Engineer: What surface does the binder cover? The target is a RelE/StbE family mRNA interferase toxin from unclassified Elusimicrobiota, and the binder is a 64-residue minibinder.

Target sequence: MRRIEKTSVFTKDLEHLSENIQKEAWEVVSILRDNIFDKQLEIKKLEGYKKIWRVTIKKDYRLIYTFDKECIYLLRIKHRKDIYRTQIS

Starting binder: GEREDAIKLIKEILRFIEEMSEPMMKHLAAIVLEELGKSEEEIEEVKKMDREGLKKFLKKILEQ

Analyst: It covers several target strands, their neighboring loops and a short stretch of helix, mainly using its first two helices. All structures and binding effects here are computed, not measured.

Engineer: Take Phe16 to Asp with Glu35 to Asn. In the binder's first helix, Phe16 rests on target Val9; in its second, Glu35 hydrogen-bonds to the target's Lys50 backbone.

Analyst: The predicted effect is strongly positive, and this becomes the baseline. Asp16 hydrogen-bonds to target Ser8, including its backbone, while Asn35 bonds to the Gly48 backbone and lies against Tyr49. Short polar side chains seem to suit these spots, though neither change can take sole credit.

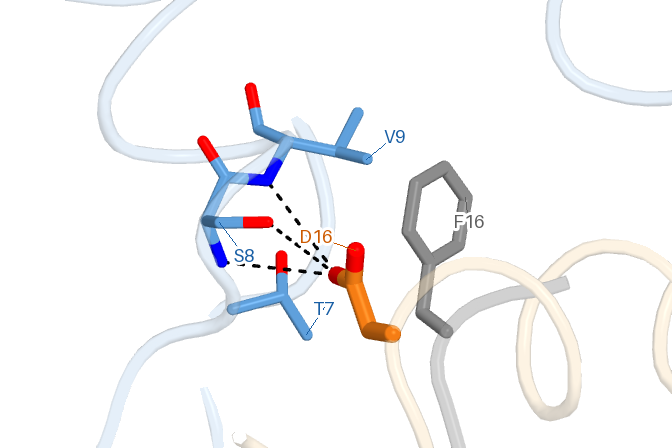
Phe16 to Asp beside target Thr7, Ser8 and Val9, with the old side chain gray, the new one orange and target residues blue. The close-ups each come from a single predicted structure, whose polar contacts are dashed; the description keeps to bonds found in a majority of the models.

Engineer: What about Ala6 to Tyr with Ser21 to Gly? Ala6, in the first helix, grazes target Tyr49; loop residue Ser21 hydrogen-bonds to target Glu5.

Analyst: This candidate is far less likely to bind, by the model, and has no reliable placement. Tyrosine may crowd the interface, or glycine may loosen the loop while removing its bond.

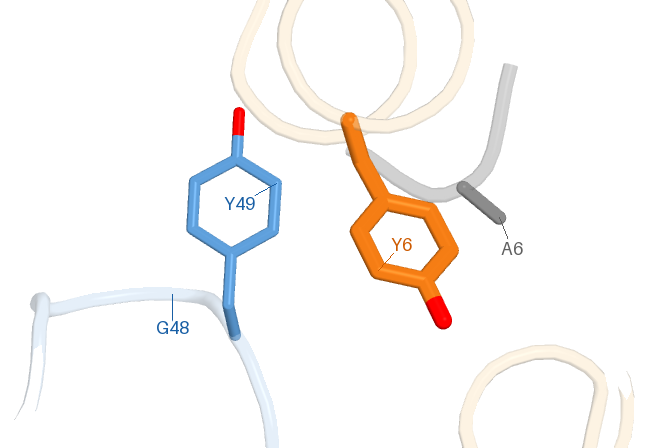
Ala6 to Tyr near target Gly48 and Tyr49.

Engineer: And Leu28 to His? That second-helix leucine sits against target Leu75.

Analyst: Expect a much weaker binder, with no trustworthy arrangement predicted. A polar ring probably suits this hydrophobic spot poorly.

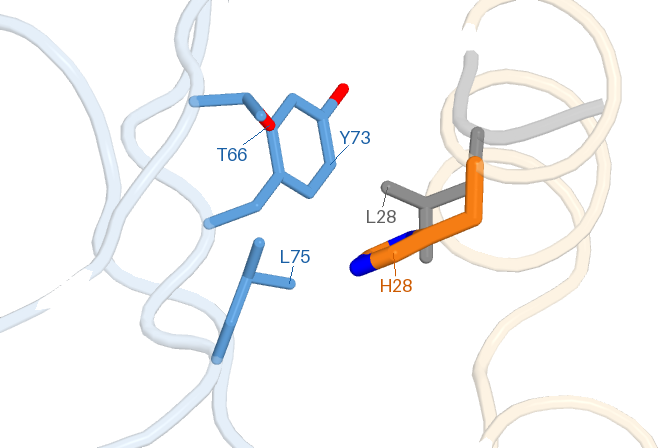
Leu28 to His near target Thr66, Tyr73 and Leu75.

Engineer: Consider Arg15 to Gln with His27 to Glu. Arg15, in the first helix, touches target Val9 near the like-charged Arg76. His27, in the second, meets target Thr66 and Tyr73, hydrogen-bonding to Thr66 and the Phe67 backbone.

Analyst: The predicted effect is heavily negative. Gln15 makes no lasting contact. Glu27 keeps Tyr73 but loses the hydrogen bonds and approaches target Asp68, where repulsion may contribute.

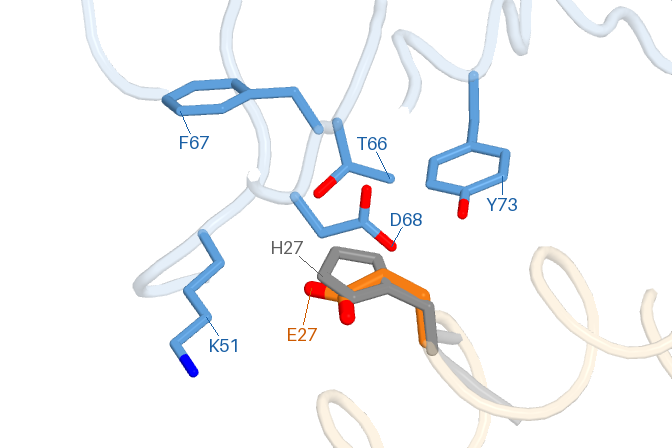
His27 to Glu near target Thr66, Phe67, Asp68 and Tyr73.

Engineer: How does Lys8 to His fare with Leu28 to Phe? Lys8, in the first helix, brushes target Tyr49; Leu28 contacts target Leu75.

Analyst: It is expected to be a weaker binder. His8 has no stable partner, and Phe28 reaches target Ile52 as well as Leu75. The binder shifts, and its Asp5 loses target Tyr49, perhaps because the larger ring needs room.

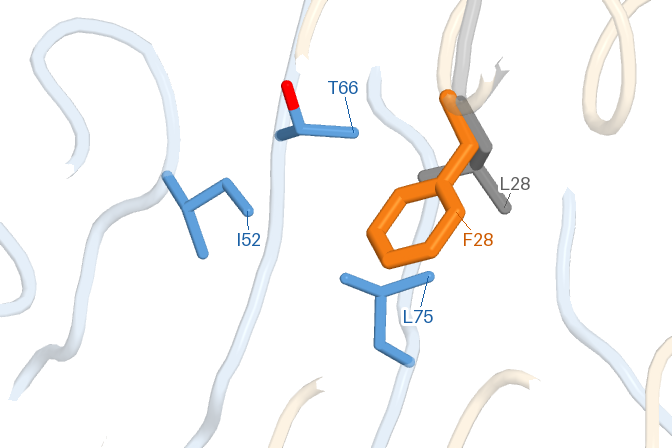
Leu28 to Phe near target Ile52, Thr66 and Leu75.

Engineer: Suppose Leu28 to Asp accompanies Glu34 to Asp. Leu28 meets target Leu75, and second-helix Glu34 forms a salt bridge with target Lys51.

Analyst: By the model, binding is much less likely, and no convincing complex emerges. A charge against Leu75 is probably costly, and the shorter acid may reach Lys51 poorly.

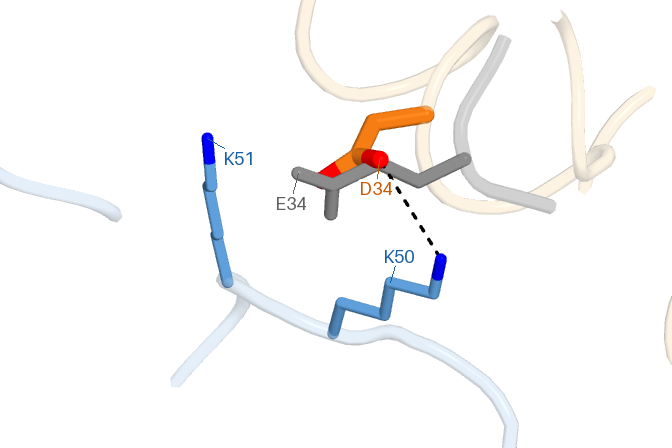
Glu34 to Asp near target Lys50 and Lys51.

Engineer: What of Ala6 to Met with Glu12 to Trp? Ala6 skims target Tyr49; first-helix Glu12 has a salt bridge to target Arg76.

Analyst: The predicted effect is negative. Met6 lies against Tyr49 and Trp12 against target Thr7 and Leu75, but the salt bridge goes, and binder Leu28 loses Leu75. The new packing apparently fails to repay those losses.

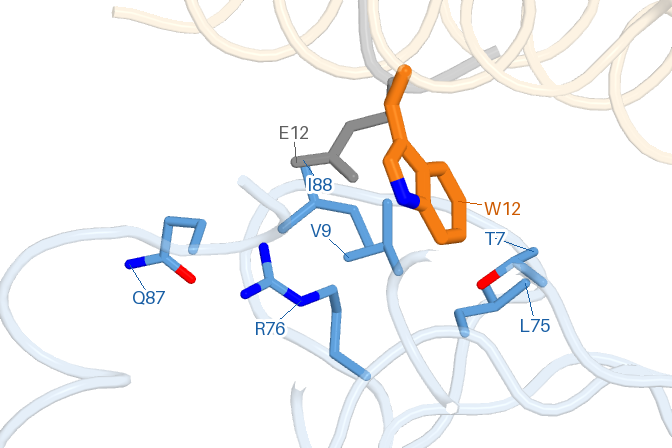
Glu12 to Trp near target Thr7, Leu75 and Arg76.

Engineer: And Glu34 to Lys alone, replacing target Lys51's salt-bridge partner?

Analyst: A far weaker binder is expected. Lys34 puts positive charge beside Lys51, presumably turning attraction into repulsion.

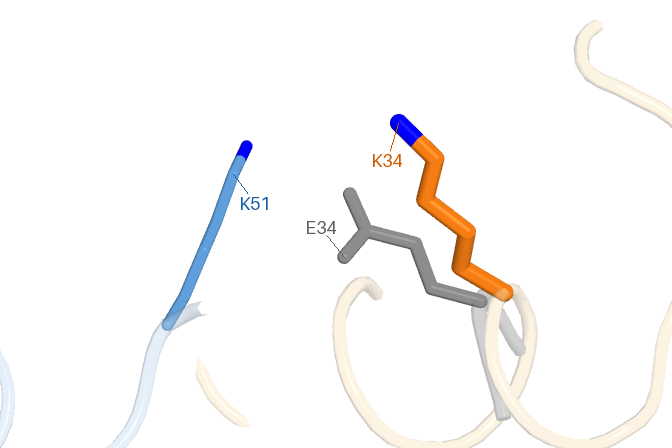
Glu34 to Lys beside target Lys51.

Engineer: How about Leu28 to Ala, at the contact with target Leu75?

Analyst: This is much less likely to bind, by the model, with no dependable placement. Alanine probably leaves a gap. Taken together, the substitutions here suggest that both size and hydrophobicity matter.

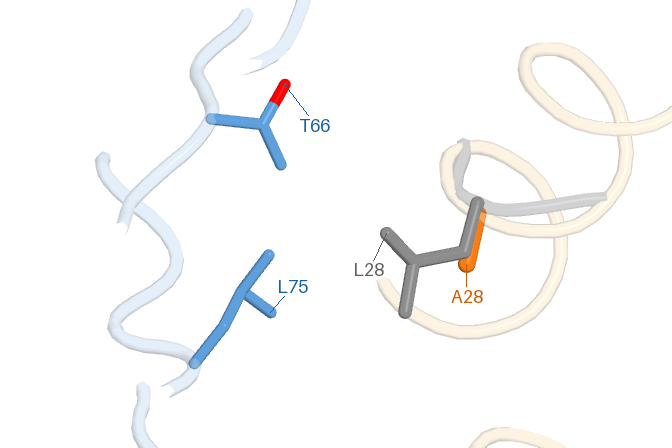
Leu28 to Ala near target Thr66 and Leu75, with the variant laid onto the earlier design's pose.

Engineer: Take His27 to Tyr. The histidine lies against target Tyr73 and bonds to Thr66 and the Phe67 backbone.

Analyst: The predicted effect is sharply negative. Tyr27 touches all of those and target Asp68, and keeps the backbone bond, but loses the bond to Thr66. Histidine's particular hydrogen-bonding geometry may matter more than extra surface.

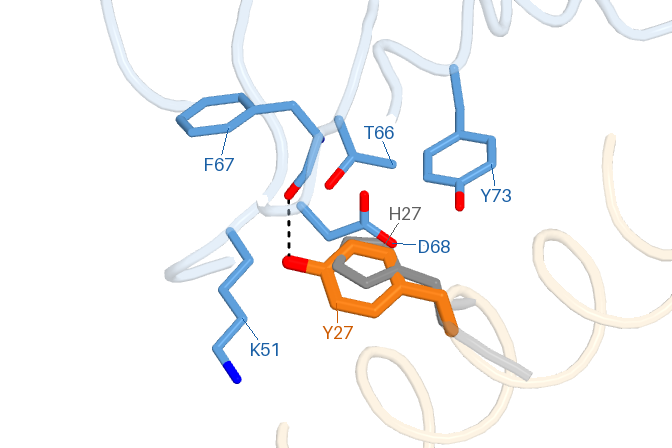
His27 to Tyr near target Thr66, Phe67, Asp68 and Tyr73.

Engineer: What about Met20 to Tyr with Pro23 to Glu? Loop residue Met20 grazes target Thr7, and Pro23, early in the second helix, grazes target Tyr73.

Analyst: It is expected to bind much more weakly. Tyr20 settles on Thr7, while Glu23 has no consistent contact. The binder moves, costing its Asp5 and Asp16 their backbone bonds to target Tyr49 and Ser8. Either change could disturb the turn between the helices.

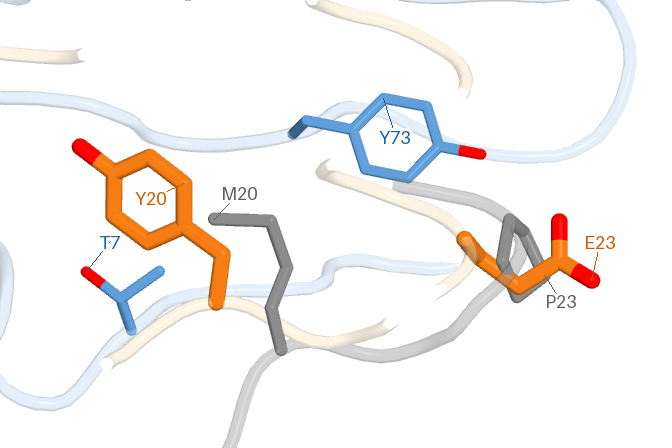
Pro23 to Glu and Met20 to Tyr near target Thr7 and Tyr73.

Engineer: And Glu19 to Arg? In the baseline, this first-helix glutamate only brushes target Ser8.

Analyst: This candidate is more likely to bind, by the model, and becomes the baseline, keeping Asp16 and Asn35. Arg19 hydrogen-bonds to Ser8, plausibly helped by its reach. Binder Glu12 also trades its salt bridge to target Arg76 for contact with Ser89, so that bridge appears dispensable.

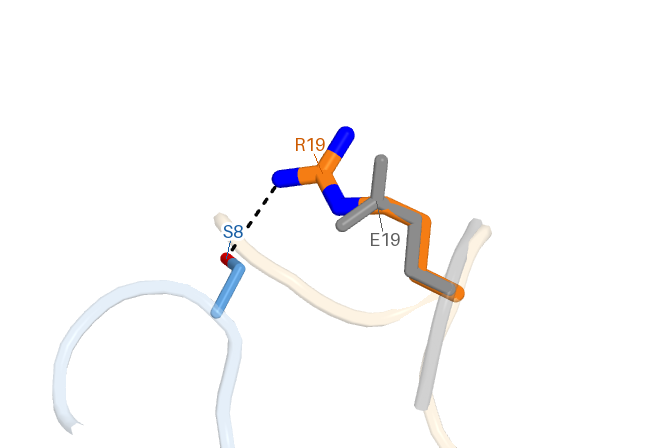
Glu19 to Arg beside target Ser8.

Engineer: Consider Lys8 to Gln with Ile61 to Val. Lys8 lightly touches target Tyr49, Gln87, Ile88 and Ser89; Ile61, in the fourth helix, has no regular target contact.

Analyst: The predicted effect is strongly negative. Neither new residue holds onto the target, and the binder shifts, pulling its Asp5 and Leu9 off Tyr49. The changed residues' own contacts don't explain so large a loss.

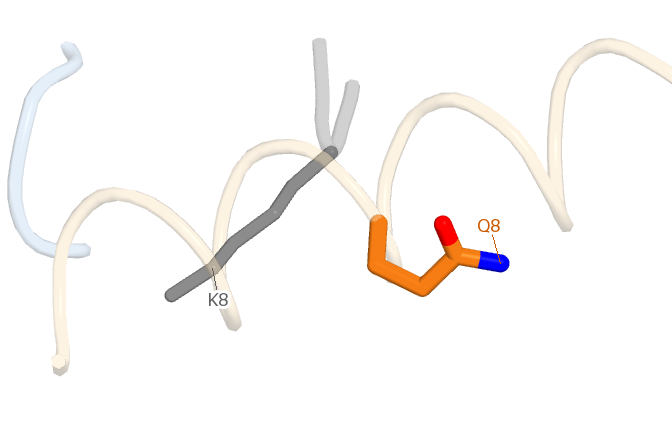
Lys8 to Gln, with the old binder laid onto the new pose and no target residue close enough to draw.

Engineer: How does Leu9 to Met do? This first-helix leucine rests on target Tyr49.

Analyst: Expect a much weaker binder. Met9 instead meets target Leu46, Ile64 and Arg76, and binder Asp5 loses Tyr49 as the pose moves. The longer, flexible chain may favor a different seat that displaces the helix.

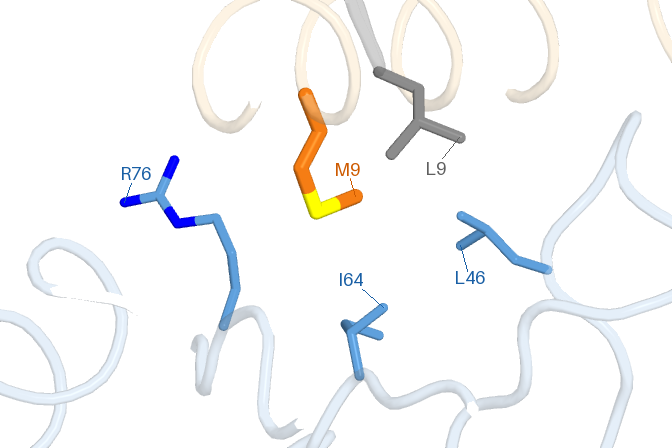
Leu9 to Met near target Leu46, Ile64 and Arg76, with the old binder laid onto the new pose.

Engineer: And Ile31 to Val? In the second helix, Ile31 lies against target Lys51 and Ile52.

Analyst: Binding is less likely, by the model. Val31 keeps Ile52 but loses Lys51, suggesting that the smaller side chain fills this space less well.

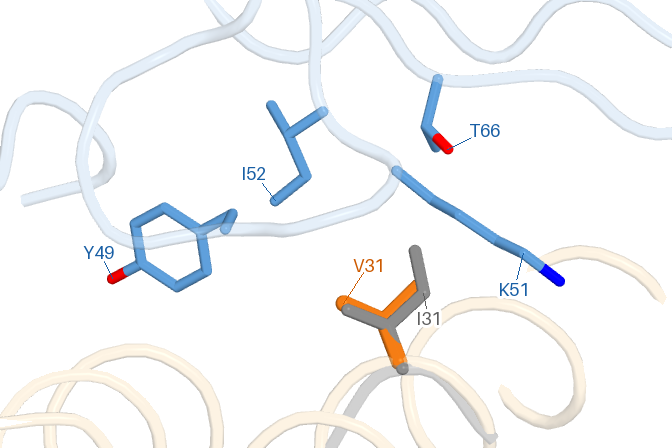
Ile31 to Val near target Lys51 and Ile52.

Engineer: What about Lys8 to Gln with Glu34 to Ala? Lys8 skims target Tyr49 and the chain's end; Glu34 pairs with target Lys51.

Analyst: The predicted effect is large and negative. Gln8 has no lasting contact, and Ala34 only grazes target Lys50. The binder shifts, and its Asp16 loses the target Ser8 backbone bond. The missing salt bridge is a plausible cause.

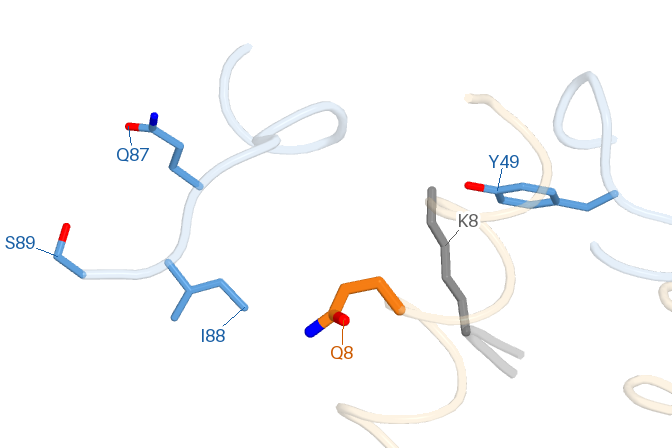
Lys8 to Gln near target Tyr49, Gln87, Ile88 and Ser89.

Engineer: Then Glu34 to Ala alone, at that bridge to target Lys51?

Analyst: It too is expected to be a far weaker binder. Ala34 again just brushes target Lys50, and the pose moves. This change suffices for a large predicted loss without any charge reversal, so the bridge probably helps position the binder.

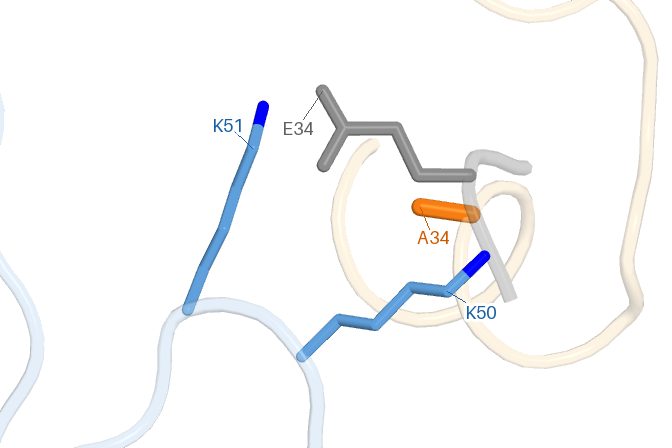
Glu34 to Ala near target Lys50 and Lys51.

Engineer: And Ile31 to Val with Glu34 to Ala? Both original residues touch target Lys51, and Ile31 also meets Ile52.

Analyst: By the model, this is far less likely to bind. In a shifted pose, Val31 contacts Lys51 and Ile52, and Ala34 contacts Lys50 and Lys51. Packing alone seems unable to replace the charge pair.

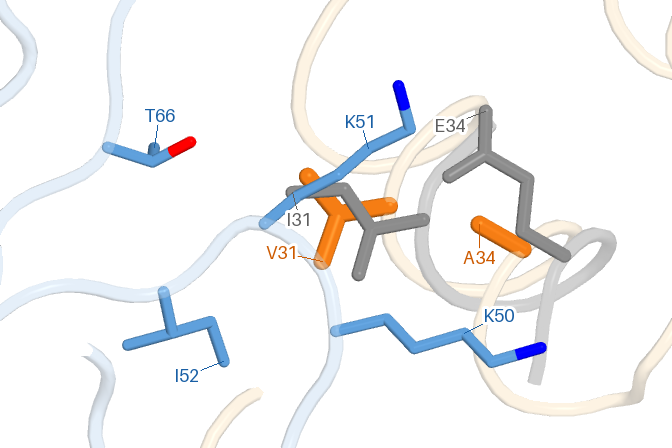
Ile31 to Val and Glu34 to Ala near target Lys50, Lys51 and Ile52.

Engineer: Which design comes out best?

Analyst: The one carrying Phe16 to Asp, Glu19 to Arg and Glu35 to Asn. It is expected to be a much stronger binder than the start, and its interface is predicted with confidence.

Its sequence: GEREDAIKLIKEILRDIERMSEPMMKHLAAIVLENLGKSEEEIEEVKKMDREGLKKFLKKILEQ

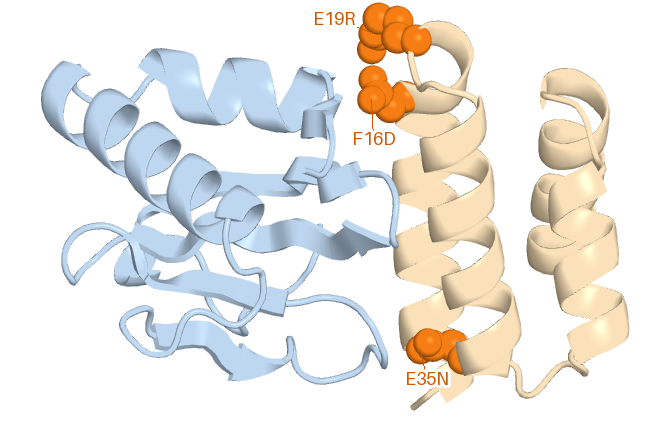
The whole final complex, with the target pale blue, the binder pale orange and side chains differing from the start as orange spheres.

Engineer: So what does this target want from a binder?

Analyst: The predictions favor closely fitted hydrophobic residues: binder Leu28 on target Leu75, Ile31 on Lys51 and Ile52, and Leu9 on Tyr49. Around them, they favor binder His27 bonding to target Thr66 and Phe67, Glu34 pairing with Lys51, and Arg19 reaching Ser8. Short polar residues at binder positions 16 and 35, tested only together, bond to target Ser8 and Gly48.

They disfavor shrinking the hydrophobic anchors, making position 28 polar, replacing His27, and removing or reversing the charge at 34. They also argue against adding bulk just to gain contacts, especially when the binder shifts and its Asp5 lets go of target Tyr49.